User: Which surface of the flagellar protein FliS from Veillonellaceae does this nanobody cover?

Target: MTGQLQRNRSVSKDTERRKAMNTMYDAVMKMEQLLGVYERLIDDLAGYMKENGIDYTNDDSVHPAIMLYSEAGRIYSRLLRTRKMEDLLRMEGEYNLMNGMVNEMKAGAWANLSGEDVSRKVM

Starting nanobody: EVQLVESGGGLVQPGGSLRLSCAASGRTSGTLFMGWYRQAPGKGRELVAGILWTGGTTGYADSVKGRFTISRDNAKNTLYLQMNSLRPEDTAVYYCAFYILLNPNNPNDTKWYWGQGTLVTVSS

Here is the predicted structure of the unmutated complex.
């Protein structure tokens, strides 16, 4: 092992430590962002249901807004309790899916989920 | 390409039971929602029961609560509807539907897949 290799290993360890600290900081910030976006999503769903006269206390209904509200609340509660950084990428993926489904519901893409006598959704 | 095949329909007397199955084939990764719909003659299609991708959230139409149970078997990639205490007004063609995210990098890249239906007739 030459002196060049020893110096490279020492510099590499310092670089890896700095990268690990930056990665930890980024993960903490992203976890707080996820909690915040889920809170906003849940509030948005509650507001949507209030504006549309949907009784979301009926928690076993097939109404798409009620199902999404229940699911978002379940995921949020799990995030609050566990706060496991090892699950961060999966939980970010779950938010993106949930948010996409909420947007499709609001755009009327879920019209056939309501069972209402409504024409197929037009984007 | 995803294909859904329903089975388990038939003729049954009031008070009887049936179990519907929906076998999914093809690439079903990214499934966000699975549901059972029904359409009686001369009526619109209605959602009867649904389940979200985590399996933790299920929902039912008021007309079937307490009588119908939706479930899935992830190992068999199959969605079920257990129908108990059947009534003549449950007579319909029953369809399963999967709502699938096709590209995980684009959350708007979604598609609905439908089976061809299975007939349930409840009559004396």
């Amino acid at each position: 092992m030459t002196g060049q290799l020893q110096r490279n290993r020492s510099v590499s360890k310092d670089t890896e430590r700095r990268k690990a600290m930056n990665t930890m900081y980024d993960a903490v910030m992203k976890m707080e962002q996820l909690l915040g976006v889920y809170e906003r999503l849940i509030d948005d769903l509650a507001g949507y249901m209030k504006e549309n006269g949907i009784d979301y206390t009926n928690d076993d209904s097939v109404h798409p807004a009620i199902m999404l509200y229940s699911e978002a609340g379940r995921i949020y509660s799990r995030l609050l309790r566990t706060r496991k950084m090892e699950d961060l990428l999966r939980m970010e993926g779950e938010y993106n899916l949930m948010n996409g489904m909420v947007n499709e519901m609001k755009a009327g893409a879920w019209a056939n989920l309501s069972g209402e006598d409504v024409s197929r959704k037009v984007m | 390409e995803v294909q859904l095949v329903e089975s388990g329909g038939g003729l049954v007397q009031p008070g009887g039971s049936l179990r519907l199955s929906c076998a999914a084939s093809g690439r079903t990764s990214g499934t966000l929602f699975m549901g059972w719909y029904r359409q009686a003659p001369g009526k619109g299609r209605e959602l009867v029961a649904g389940i979200l991708w985590t399996g933790g959230t299920t929902g039912y139409a008021d007309s079937v609560k307490g009588r119908f149970t939706i479930s899935r078997d992830n190992a068999k990639n199959t969605l079920y509807l257990q129908m108990n205490s059947l009534r003549p007004e449950d007579t319909a063609v029953y369809y399963c539907a999967f709502y699938i995210l096709l590209n995980p990098n684009n959350p708007n890249d979604t598609k609905w897949y439908w089976g061809q239906g299975t007939l349930v007739t409840v009559s004396s």

Expert: A mostly helical face, including hydrophobic Met67, Leu97 and Met101, charged Glu71 and Arg74, and a loop around Asp60. Numbering is sequential along each chain. Every structure and binding outcome here is computed, not measured.

User: What does the nanobody mutation pair Leu101Asn+Thr110Asn do?

Expert: In CDR3, Leu101 grazes target Leu97 and Thr110 has no stable partner. The pair is favored by the calculation and becomes the parent sequence. Asn101 packs against Leu97, while Asn110 and nanobody Tyr99 hydrogen-bond to target Glu104. Either mutation could be responsible.

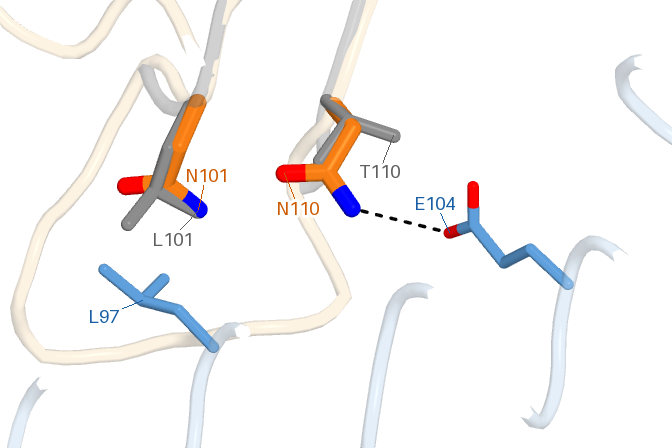
Leu101Asn+Thr110Asn beside target Leu97 and Glu104, with old side chains gray, new ones orange and target residues blue. The close-ups each come from a single predicted structure, whose polar contacts are dashed; the text goes by what most predictions agree on, which may be fewer bonds.

User: And Thr54Met+Gly59Asp?

Expert: In CDR2, Thr54 hydrogen-bonds to target Glu71, and Gly59 skims target Asp60, Ser61, Val62 and Met67. This variant is far inferior by the score, with no reliable pose. Methionine lacks the hydroxyl, and aspartate may repel Asp60.

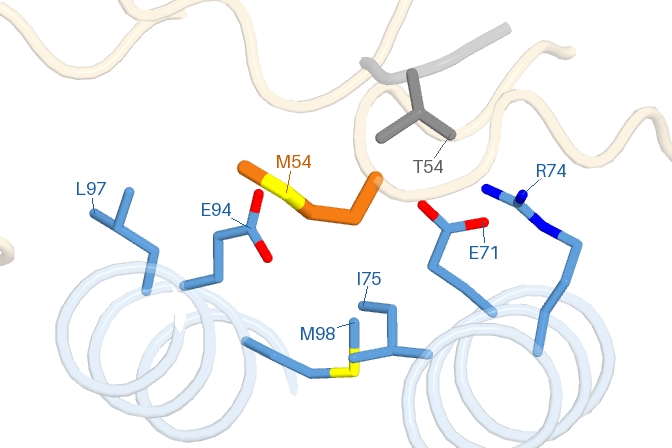
Thr54Met overlaid on the parent pose near target Glu71 and Ile75.

User: What about Leu52Asn+Lys111Phe?

Expert: CDR2's Leu52 rests against target Met67, Leu68 and Glu71; CDR3's Lys111 has no lasting contact. The pair underperforms badly in silico and cannot be placed confidently. Asparagine may be too polar for this largely greasy patch.

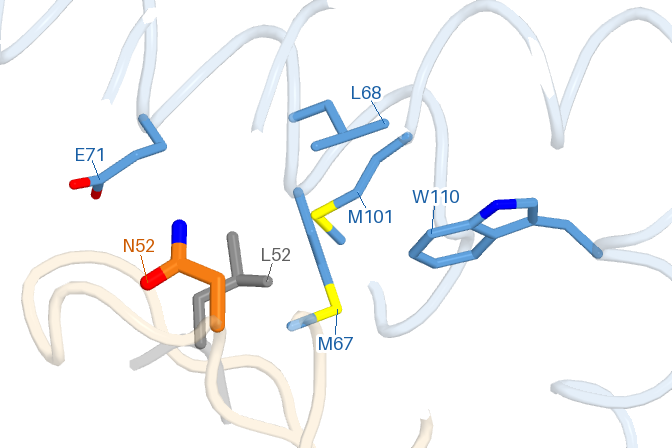
Leu52Asn near target Met67, Leu68 and Glu71.

User: Thr57Leu+Asn110Arg?

Expert: CDR2's Thr57 touches target Met67 and hydrogen-bonds to Glu71, while Asn110 bonds to target Glu104. The calculation strongly disfavors the change, leaving the pose uncertain. Losing threonine's hydroxyl beside Glu71 is one plausible cause.

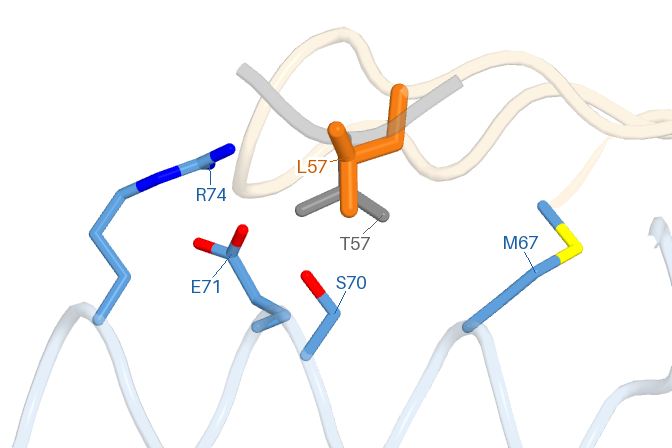
Thr57Leu near target Met67, Glu71 and Arg74.

User: How does Gly50Trp+Pro107Leu fare?

Expert: CDR2's Gly50 brushes target Val62 and Met67, and CDR3's Pro107 sits against target Leu97. By the score it is far inferior, and no dependable pose emerges. Tryptophan may not fit where glycine sits.

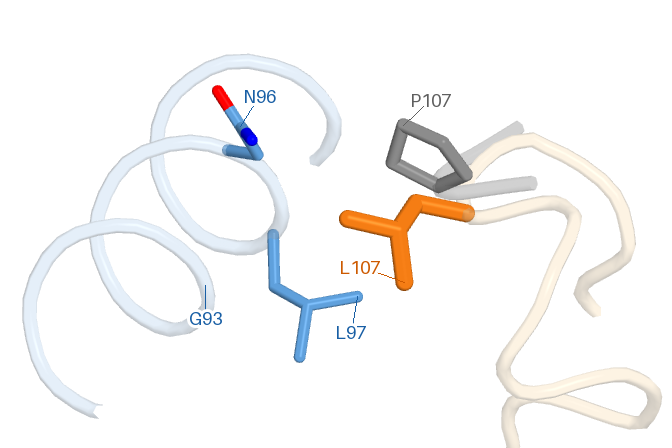
Pro107Leu overlaid on the parent pose near target Asn96 and Leu97.

User: Gly59Ser+Asn108Ser?

Expert: Gly59 borders the target's Asp60 loop, and CDR3's Asn108 grazes target Gly100 and Glu104. This round underperforms heavily in silico, without a trustworthy pose. Even serine might crowd the loop, where neighboring nanobody Tyr60 makes backbone hydrogen bonds.

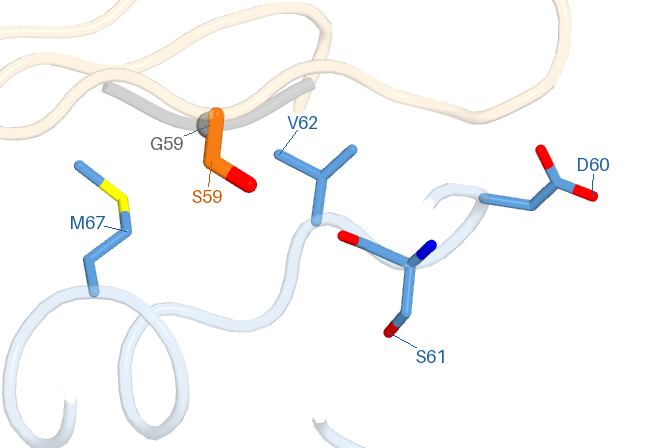
Gly59Ser beside target Asp60, Ser61 and Val62.

User: Gly59Ala+Trp112Phe?

Expert: Gly59 skims that same loop, while CDR3's Trp112 lightly touches target Ala109. The pair is strongly disfavored by the calculation, and its placement is unresolved. Position 59 may need glycine's size or flexibility, though the smaller ring at 112 could also matter.

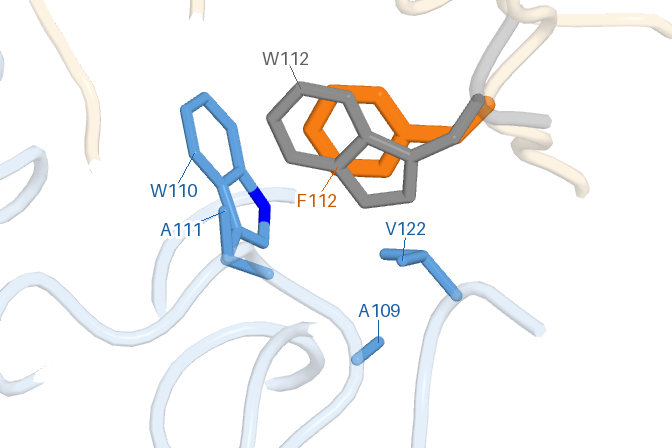
Trp112Phe near target Ala109 and Trp110.

User: What happens with Gly59Phe+Lys111Ile?

Expert: Gly59 lies by the target loop, and Lys111 lacks a steady partner. The result is far inferior by the score, with no credible pose. Crowding at 59 would fit all four substitutions there, although each comes with a second mutation.

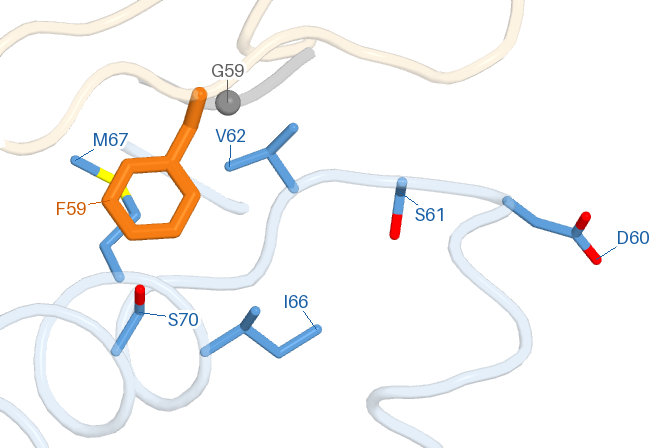
Gly59Phe near target Asp60, Val62 and Met67.

User: Gly50Leu+Trp53Met?

Expert: Gly50 brushes target Val62 and Met67; CDR2's Trp53 lies against target Glu94, Met98 and Met101. In silico, the variant underperforms severely. Leu50 reaches Met67, but nanobody Phe33 loses it, and Met53 only grazes target Glu71. The lost packing probably outweighs a new backbone hydrogen bond from nanobody Thr54 to Glu71.

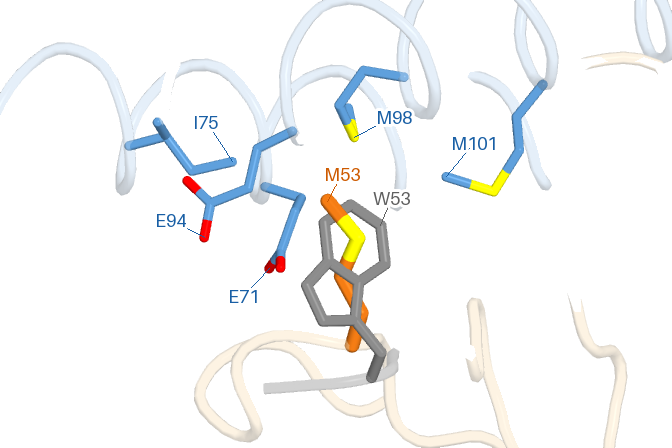
Trp53Met near target Glu71, Glu94, Met98 and Met101.

User: And Asn110Thr+Lys111Thr?

Expert: Asn110 hydrogen-bonds to target Glu104, while Lys111 holds nothing steadily. The score is about level, so the parent sequence stays. Neither threonine makes a lasting contact, nanobody Tyr99 loses Glu104, and nanobody Trp53 loses target Glu94. Those contacts seem dispensable, hinting that Asn101 matters more in the first round.

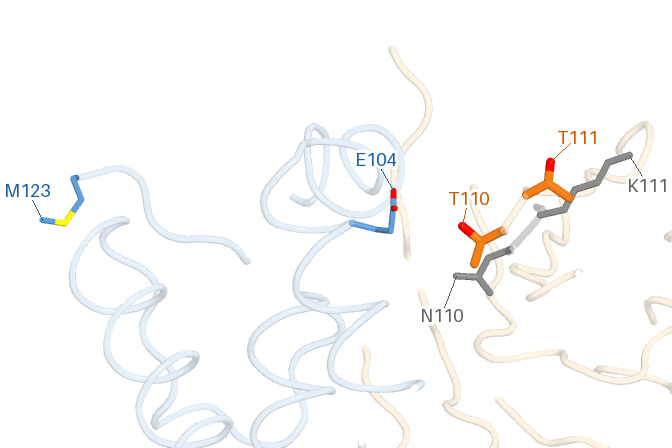
Asn110Thr+Lys111Thr with target Glu104 and Met123.

User: Gly55Ala+Lys111Glu?

Expert: Neither CDR2's Gly55 nor Lys111 touches the target consistently. This pair outperforms in silico and becomes the parent sequence. Ala55 meets target Glu71 and Arg74 through packing and backbone hydrogen bonds, while Glu111 stays unengaged. Nanobody Thr54 gains target Ile75 and a backbone bond to Glu71, and nanobody Leu52 gains target Met101, although Trp53 loses its packing. Alanine may settle CDR2 against the helix, but a charge effect from Glu111 remains possible.

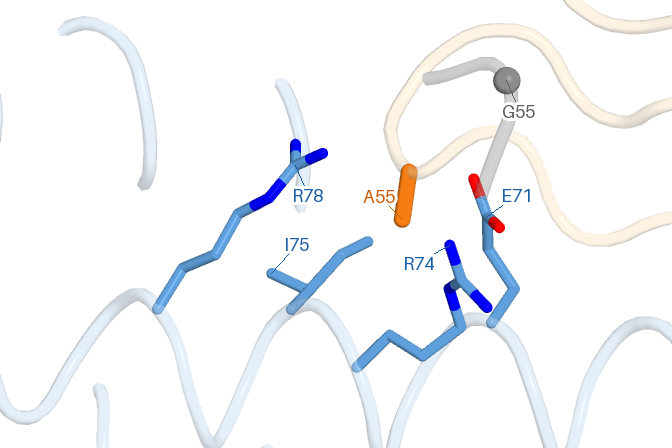
Gly55Ala near target Glu71 and Arg74, with the old binder overlaid on the new pose.

User: Gly50Val+Tyr99His?

Expert: Gly50 sits lightly by target Val62 and Met67, and CDR3's Tyr99 bonds to target Glu104. The calculation heavily disfavors the pair and yields no reliable pose. Branched valine may crowd the interface, and histidine may fall short of Glu104.

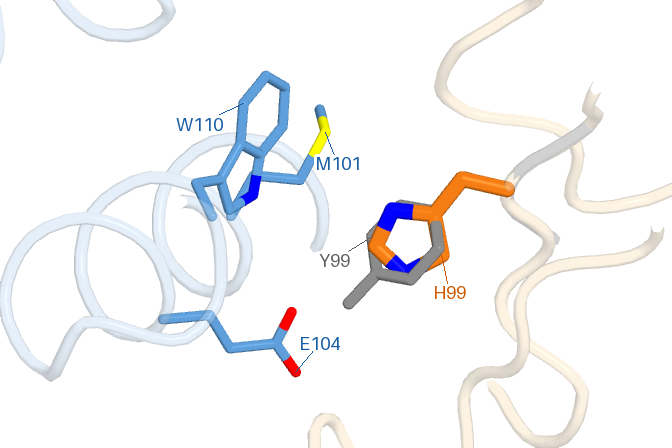
Tyr99His overlaid on the parent pose near target Glu104 and Trp110.

User: What about Leu32Met+Gly50Lys?

Expert: CDR1's Leu32 contacts target Leu97 and Met101, while Gly50 grazes target Val62 and Met67. The variant is far inferior by the score, its placement uncertain. Lysine probably forces bulk and charge into a tight, nonpolar spot.

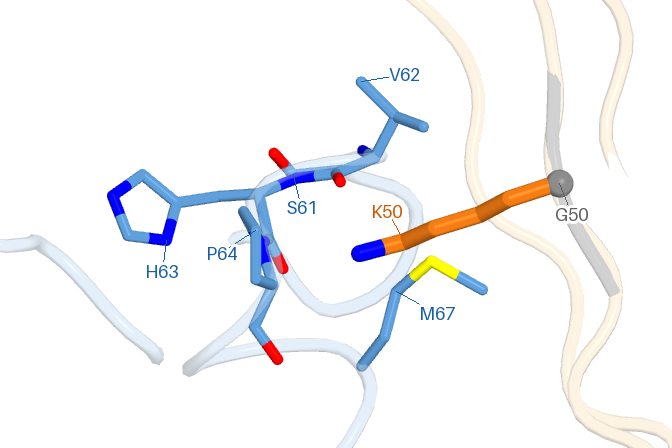
Gly50Lys overlaid on the parent pose near target Val62 and Met67.

User: Ala55Pro+Pro107Lys?

Expert: Ala55 makes backbone bonds to target Glu71 and Arg74, and Pro107 rests on target Leu97. This round underperforms greatly in silico, with no convincing pose. Proline lacks a backbone NH and could distort CDR2, while lysine may suit Leu97 poorly.

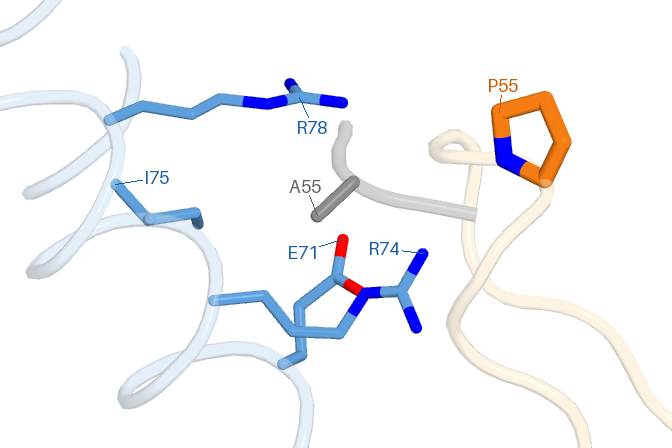
Ala55Pro overlaid on the parent pose near target Glu71 and Arg74.

User: Leu52Met+Pro107Val?

Expert: Leu52 touches target Met67, Leu68, Glu71 and Met101; Pro107 touches target Leu97. Superior by the score, this becomes the parent sequence. Met52 keeps all but Leu68, Val107 adds target Asn96, and nanobody Tyr99 gains target Trp110. Both replacements stay hydrophobic and may fit more adaptably, though their contributions cannot be separated.

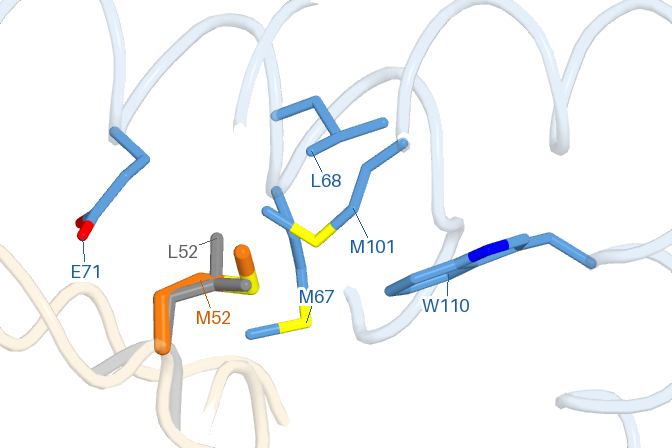
Leu52Met near target Met67, Glu71 and Met101.

User: Ile51Glu+Asn101Gln?

Expert: CDR2's Ile51 grazes target Met67, and Asn101 lies against target Leu97. The pair is strongly disfavored by the calculation. Both contacts persist, and only nanobody Val107's packing against Leu97 disappears, which hardly explains so large a drop. Glutamate might disturb the nanobody's core.

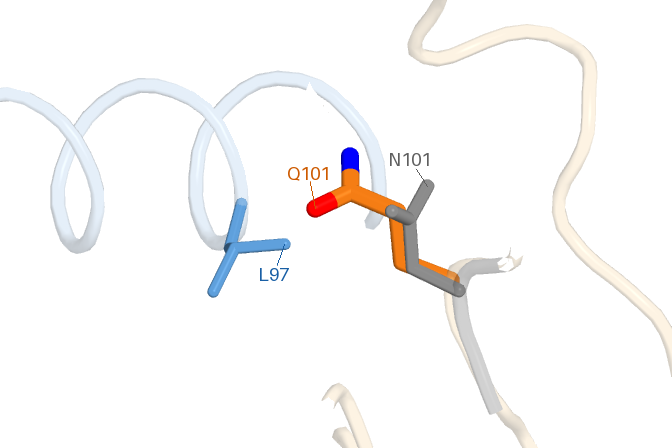
Asn101Gln beside target Leu97.

User: Which design is best overall?

Expert: The one carrying Leu52Met+Gly55Ala+Leu101Asn+Pro107Val+Thr110Asn+Lys111Glu. It far outperforms the start in silico, with a confidently predicted interface.

Final nanobody: EVQLVESGGGLVQPGGSLRLSCAASGRTSGTLFMGWYRQAPGKGRELVAGIMWTAGTTGYADSVKGRFTISRDNAKNTLYLQMNSLRPEDTAVYYCAFYINLNPNNVNDNEWYWGQGTLVTVSS

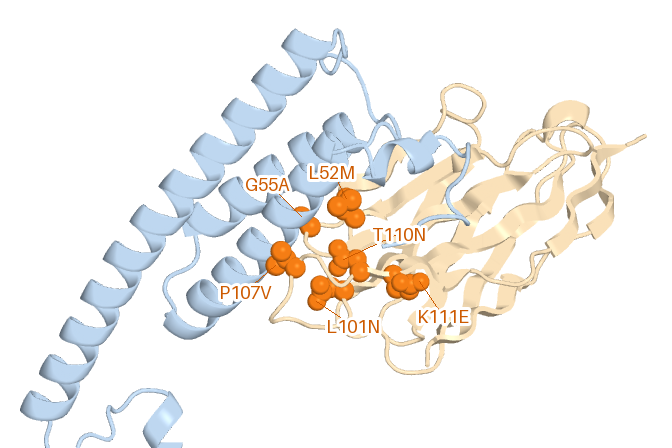
The final complex, with the target pale blue, the binder pale orange and side chains differing from the start as orange spheres.

User: So what does this target want from a binder?

Expert: The predictions favor hydrophobic side chains at nanobody positions 32, 33 and 52 over target Met67, Leu97 and Met101, with compact Asn101 and Val107 against Leu97. They favor nanobody Thr54, Ala55 and Thr57, small residues that hydrogen-bond to target Glu71. At the target loop, nanobody Tyr60 pairs backbones with Asp60 and Val62, and positive Lys65 forms salt bridges with target Asp59 and Asp60. The nanobody's aromatic Tyr99, Trp112 and Trp114 cover target Trp110, Leu113 and Val118, while bonds to target Glu104 appear optional.

They disfavor replacing nanobody Gly50 or Gly59, putting polar residues at 51 or 52, swapping Thr54 or Thr57 for larger hydrophobics, and placing proline at 55. Each warning is an inference from paired mutations.